# Engineering a nanobody against a DUF7718 domain-containing protein

The target is a DUF7718 domain-containing protein from Halobacteria: MERFDSSDLGDYRGDTYLLVGFVEPDPHEYDEFDPAEDAVNYGWTLVQKAESPLDENVEIARMDTRHGQPHLDKEYLPRGTNEERKIFLEDGYSFERMRDYLLENWQKFADLHIHYNE

The starting nanobody, numbered sequentially along its chain, is: QVQLVESGGGLVQAGGSLRLSCAASGRTFIIVWTGWFRQAPGKERESVAAIDDSGSYTHYADSVKGRFTISRDNSKNTVYLQMNSLKPEDTAVYYCAAKDVFGRGGFEGFDYWGQGTQVTVSS

Backbone model:
């Protein structure tokens, strides 16, 4: 999937966060790309930004439509955690609705990330 | 696709100053780090300075701390390197480079590069 949009969420508890939107097909091949009309798949990822160019950004939560159904991936869970990492969501989650959900809840996900990675 | 274009290089006497510019175009919203690297003849390319997309975080090589300042103007998608107190050892081709949001750790994660601009510091 190709990156389409991003929002700087700002600082929270000593870290900085970013929300990155992505779509299929590649929006660059269009004069005007409308996710509601043109996207076959889409999603958003919540990212904790690296504070050094030597480090990677860390995905902490993702919502997307891949695999035929909207879902939330709990990237904040460490590997080997016994909790379900993927939650399937109701049909009707649009590109904008996924963004709005993550915008509304990003500090909760940041808290979970901090908790599980203390 | 991201394009980076450097400008501001040239010939300057030791102790002088230059300001390099890096103008970014294309899908610039994917960039999270922009930096300057340099390569002198017969040497490996080295990092000089880097700044994140918000301007909140910077990184400098020890050899340039206190002399060079990286900054950005988000309205122009442009990153600047102010180089003061230049020394002959600063002579190199200077490259602008950028790392996208999913770039690997380390300086190897900078995947977008400009063509370079020559800086020559005479004694």

All structures and effects on binding are computational predictions, not experimental measurements.

1. The first mutant is F29S + F102S. In the binder, F29 of CDR1 rests on target F4 and D5, and F102 of CDR3 on target R3, T45 and E59. The modelled interface deteriorates. No reliable binding pose emerges, so lost aromatic packing is only a plausible explanation.

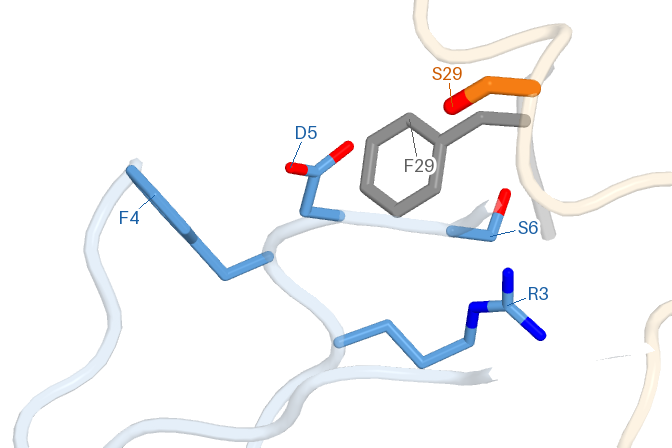
F29S beside target R3, F4 and D5, with the old side chain gray, the new one orange and target residues blue. Dashes in these pictures mark polar contacts in a single prediction; the text follows the consensus of the predictions, so the two can differ.

2. D53S + D100E alters two salt bridges, from CDR2 to target K49 and from CDR3 to target R3. The result is a predicted gain, and this mutant becomes the incumbent. S53 hydrogen-bonds to target D8 and K49, E100 keeps the bridge, and binder Y57 trades a hydrogen bond with target E51 for one with the backbone of target T16. Removing a negative charge near target D8 may help, although neither replacement is tested alone.

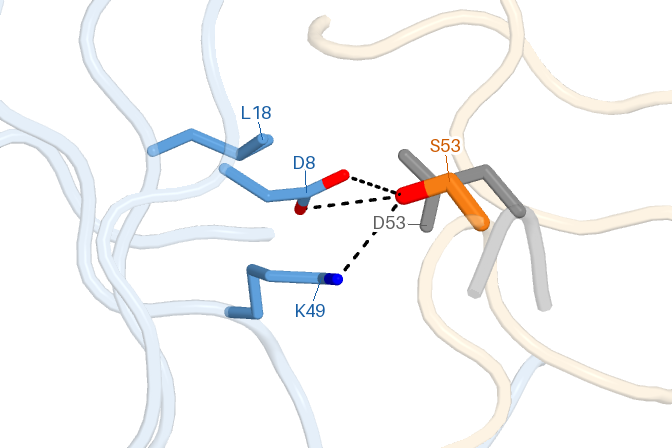
D53S with target D8, L18 and K49.

3. W33V + F107V shrinks two aromatics: W33 in CDR1 covers target E51, S52 and P53, and F107 in CDR3 meets target L54. The predicted loss is large. The binder cannot be placed with confidence; valines are probably too short to cradle this target loop.

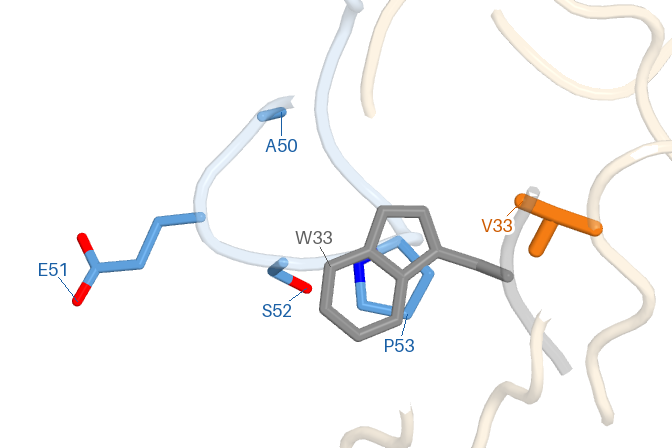
W33V beside target E51, S52 and P53.

4. S53D + E100G replaces the serine bonded to target D8 and K49 and the glutamate paired with target R3. This mutant is less likely to bind, by the model. D53 bridges to target K49 but sits near the like-charged D8, while G100 only grazes target R3. Repulsion and the missing salt bridge could both contribute.

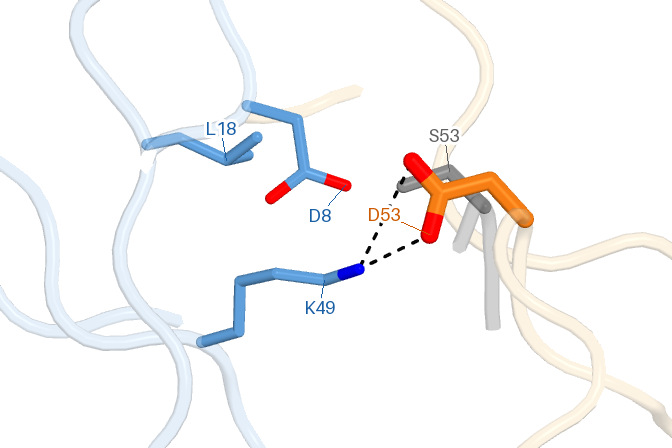
S53D with target D8, L18 and K49.

5. E100G + F107Y removes the side chain paired with target R3 and adds a hydroxyl to the ring on target L54. It comes out behind in the prediction. Y107 lies against target P53 and L54, whereas G100 makes no lasting contact, which suggests the lost salt bridge is the likelier cause.

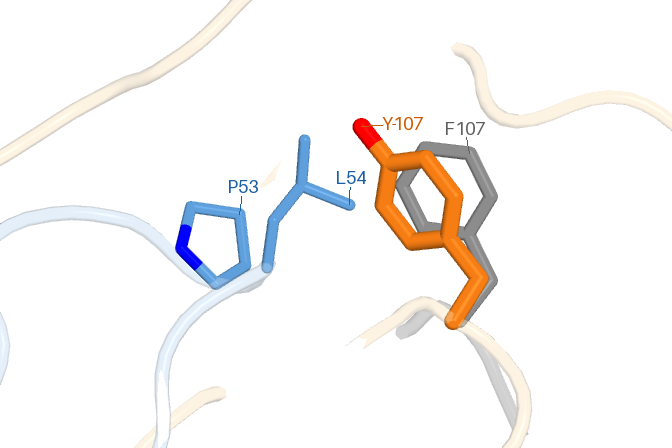
F107Y beside target P53 and L54.

6. S53Y + G103N enlarges the serine bonded to target D8 and K49, and a CDR3 glycine that brushes target E56. The pair is predicted to be harmful. Y53 still bonds to target D8 and N103 leans on target E56, but the hydrogen bond to target K49 goes, and binder Y57 leaves target T16 and A50. The added bulk may unsettle CDR2.

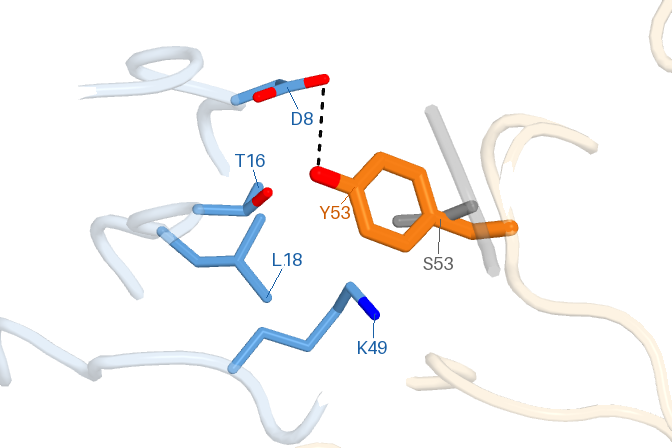
S53Y among target D8, T16, L18 and K49.

7. S54Y changes the next CDR2 serine, which touches target D8 and hydrogen-bonds to target K49. A predicted loss follows. Tyrosine keeps the first contact but not the second, and binder Y57 loses its bond to the target T16 backbone. The ring probably carries its hydroxyl too far out to substitute for serine's.

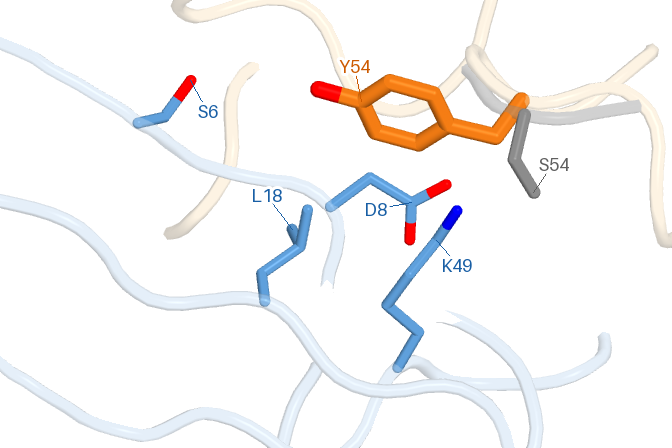
S54Y near target S6, D8 and K49.

8. A50V adds two methyl groups to a CDR2 alanine that sits against target P53. The modelled interface deteriorates sharply. With no dependable pose to inspect, the natural inference is that a branched side chain does not fit beside this proline.

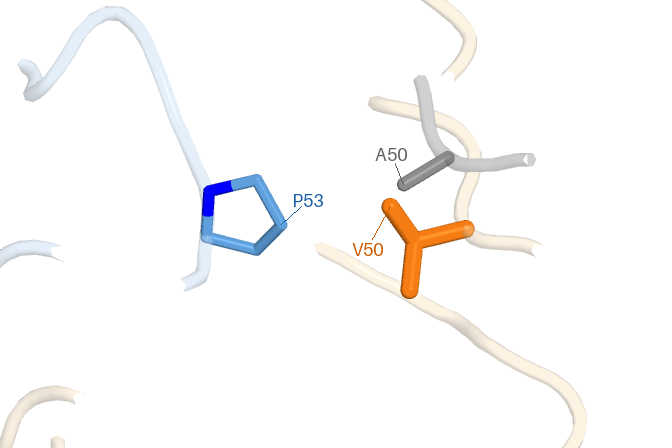
Binder A50V next to target P53.

9. F102W + G105D changes two CDR3 residues: F102 contacts target R3, T45, V47 and E59, and G105 shares a backbone hydrogen bond with target E56. By the model, the mutant is far less likely to bind. Its pose is uncertain; tryptophan may be too large, or aspartate may repel target E56.

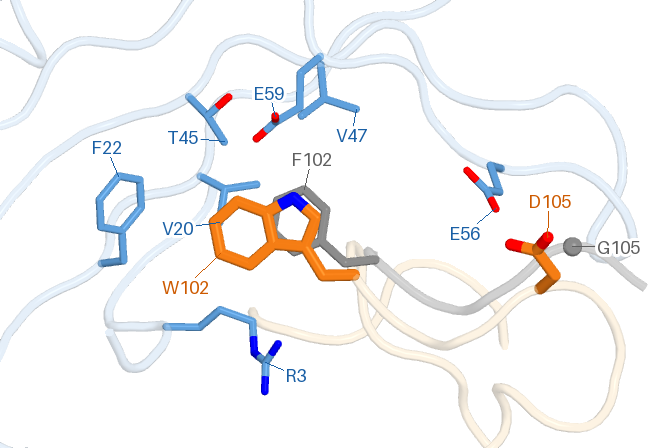
F102W + G105D with target R3, T45, V47, E56 and E59.

10. I30G removes a CDR1 side chain that only skims target R3. The predicted gain is large, and the mutant becomes the incumbent, retaining S53 and E100. G30 forms a backbone hydrogen bond with target S6, and binder R27 and F29 each gain one with target R3. Small, flexible glycine seems to let the CDR1 main chain settle against this target strand.

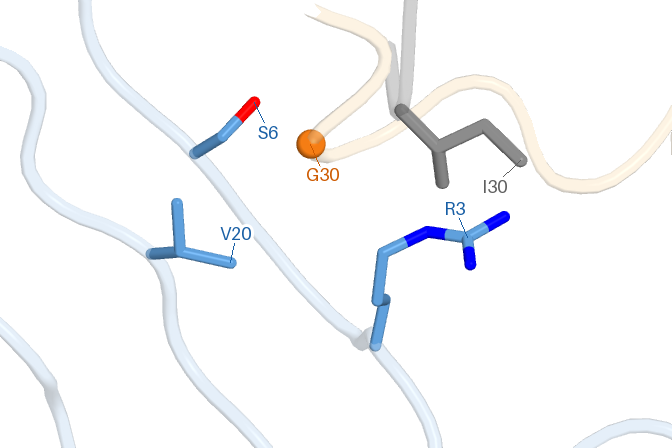
I30G near target R3, S6 and V20.

11. G30N puts a polar side chain on the residue now bonded to target S6. It falls far behind in the prediction. N30 rests on target R3, but the bond to target S6 disappears, as does the backbone bond from binder R27 to target R3. Like isoleucine, asparagine apparently prevents a close main-chain approach.

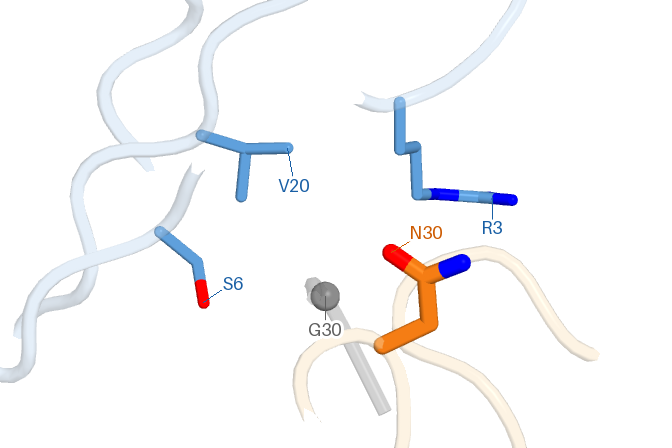
G30N near target R3, S6 and V20.

12. S53Y + V101A enlarges the serine bonded to target D8 and K49 and trims a CDR3 valine seated on target V20 and V47. Together they are predicted to be very harmful. A101 keeps the backbone bond to target N57 but loses the hydrophobic contacts. Y53 presses on target D8 and K49 while binder S54 loses both, so crowding and underpacking may combine.

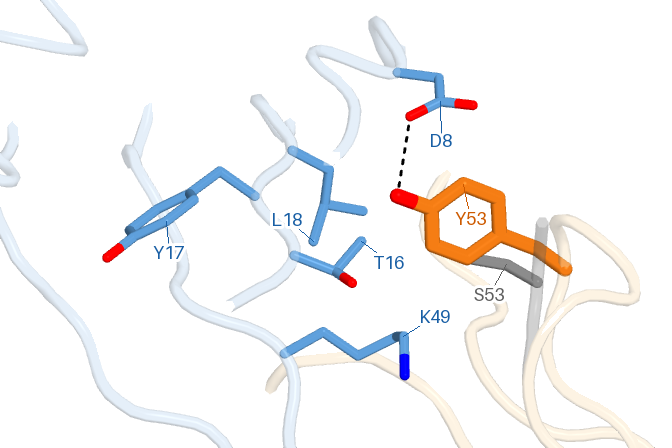
S53Y among target D8, T16, Y17, L18 and K49.

13. Y57I + V101I replaces the CDR2 tyrosine spanning target T16, A50 and E51, and the valine on target V20 and V47. The outcome is a large predicted loss. I101 preserves the valine's contacts, but I57 reaches only target E51, with no hydrogen bonds to target T16. This points to the tyrosine without isolating it.

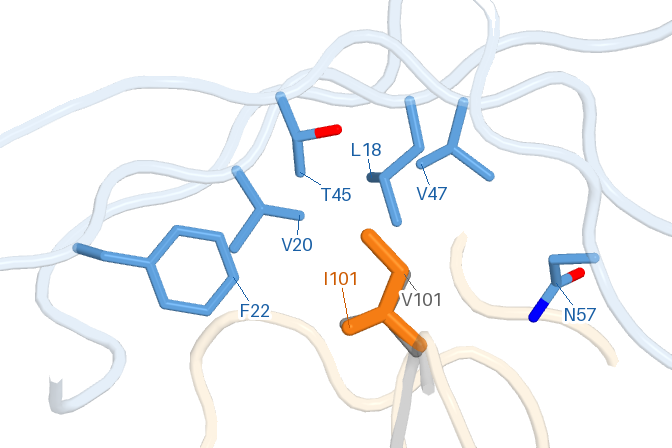
V101I with target V20, V47 and N57.

14. V101L + G105A lengthens the same valine and adds a methyl to the glycine bonded to target E56. The modelled interface deteriorates greatly. Although L101 reaches target F22 as well, A105 merely touches target E56 without the hydrogen bond, and binder F102 leaves target T45. Extra volume at either position may distort CDR3.

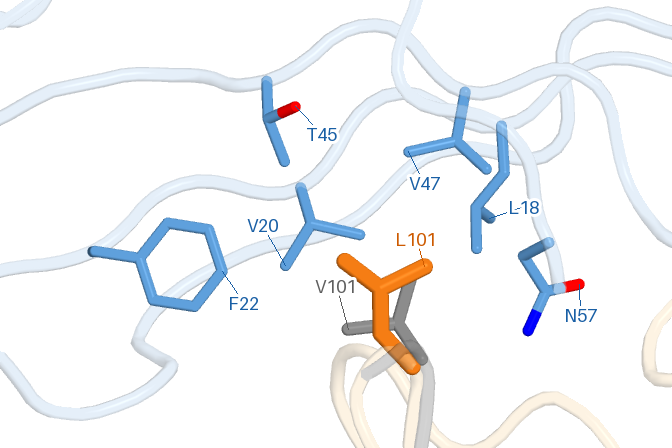
V101L with target V20, F22, V47 and N57.

15. F29S + S53D removes the ring lying on target F4 and D5 and changes the serine bonded to target D8 and K49. The mutant comes out behind in the prediction. S29 loses target F4, D53 again sits near target D8, and binder S54 loses its contacts. Charge repulsion would be consistent with mutants 2 and 4.

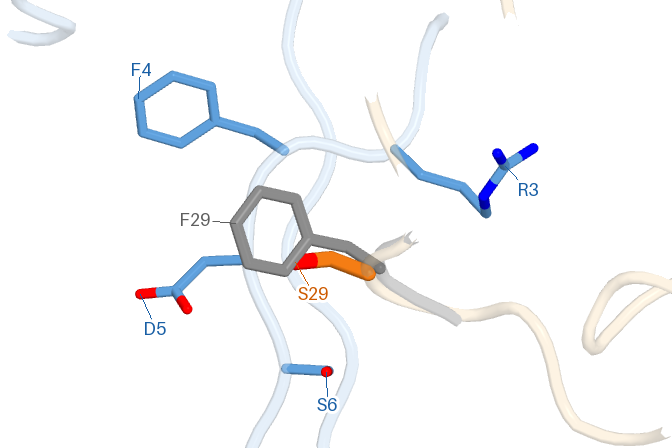
F29S beside target R3, F4 and D5.

16. F29A + G103K removes that same ring and replaces the glycine that brushes target E56. The modelled interface improves, making this the incumbent. A29 keeps the backbone bond to target R3 and the contact with target D5, so the ring appears dispensable here. K103 hardly touches target E56, and binder G105 loses its bond there. Lysine might suit the acidic surroundings, but the contacts do not explain the gain.

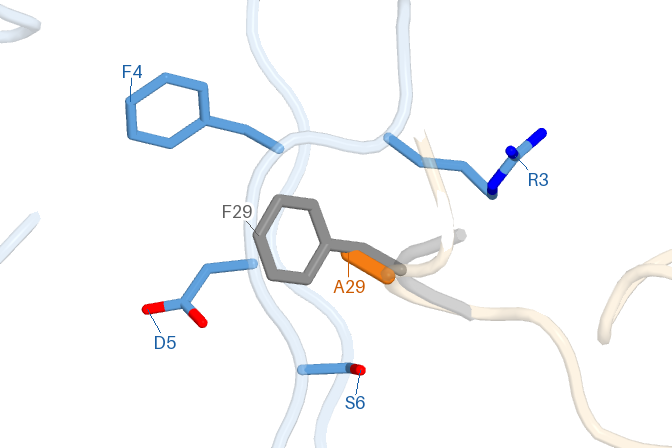
F29A beside target R3, F4 and D5.

17. S54G strips the side chain that touches target D8 and bonds to target K49. It is predicted to be harmless but no better, and the incumbent stays. G54 makes a backbone bond to target D8, and binder S56 gains a hydrogen bond to target D11, perhaps offsetting the lost hydroxyl.

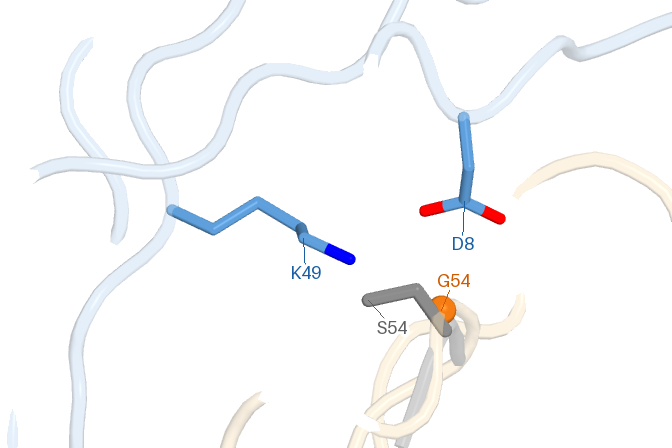
S54G with target D8 and K49.

18. D52V + Y112D replaces a CDR2 aspartate that lies near target D8 and pairs with target K49, and a CDR3 tyrosine hydrogen-bonded to target R3. The mutant is much less likely to bind, by the model. V52 only rests against target K49, and D112 finds no steady partner. The lost polar contacts probably outweigh any relief from repulsion.

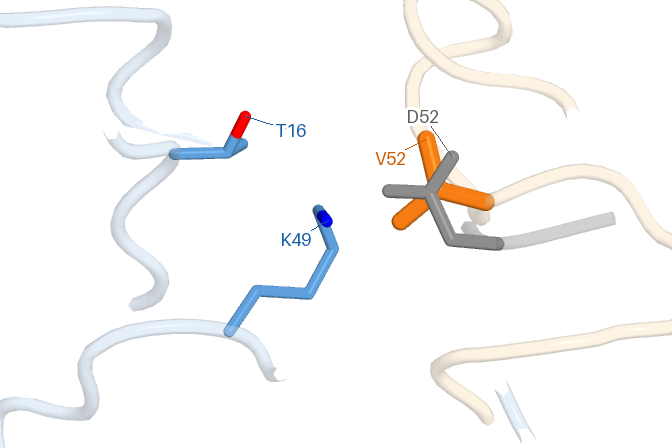
D52V near target T16 and K49.

The best design is mutant 16, which carries F29A + I30G + D53S + D100E + G103K. It comes out far ahead of the start in the prediction, with a confidently modelled interface: QVQLVESGGGLVQAGGSLRLSCAASGRTAGIVWTGWFRQAPGKERESVAAIDSSGSYTHYADSVKGRFTISRDNSKNTVYLQMNSLKPEDTAVYYCAAKEVFKRGGFEGFDYWGQGTQVTVSS

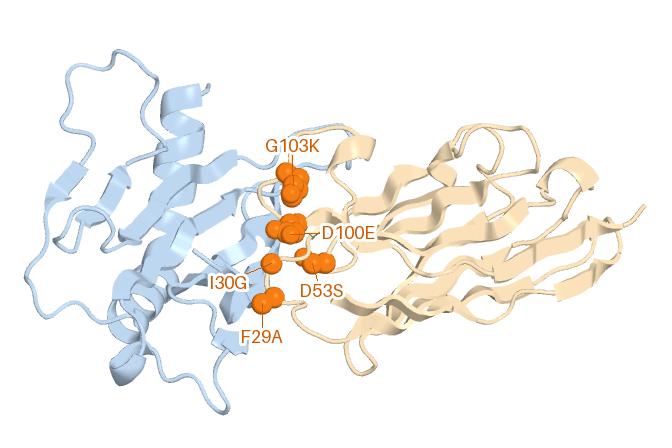
The final complex, with the target pale blue, the binder pale orange and side chains that differ from the start as orange spheres.

Against this target, the predictions favor a CDR1 that bonds through its backbone to the target strand from R3 to S6. Glycine at binder position 30 is the clearest single gain, and alanine suffices at 29. Around target D8 and K49, they favor binder D52 for the salt bridge, neutral serine at 53 and serine or glycine at 54, with Y57 reaching target T16. Target R3 is best met by an acid at binder position 100 and tyrosine at 112, and target V20 and V47 by valine at 101. Around target P53 and L54, the preferred binder keeps aromatic W33 and F107 and a small A50.

The predictions argue against isoleucine or asparagine at binder position 30, branching at 50 and a large ring at 54. On the weaker evidence of paired replacements, they also discourage aspartate or tyrosine at 53, glycine at 100, and changes to V101, F102 or G105.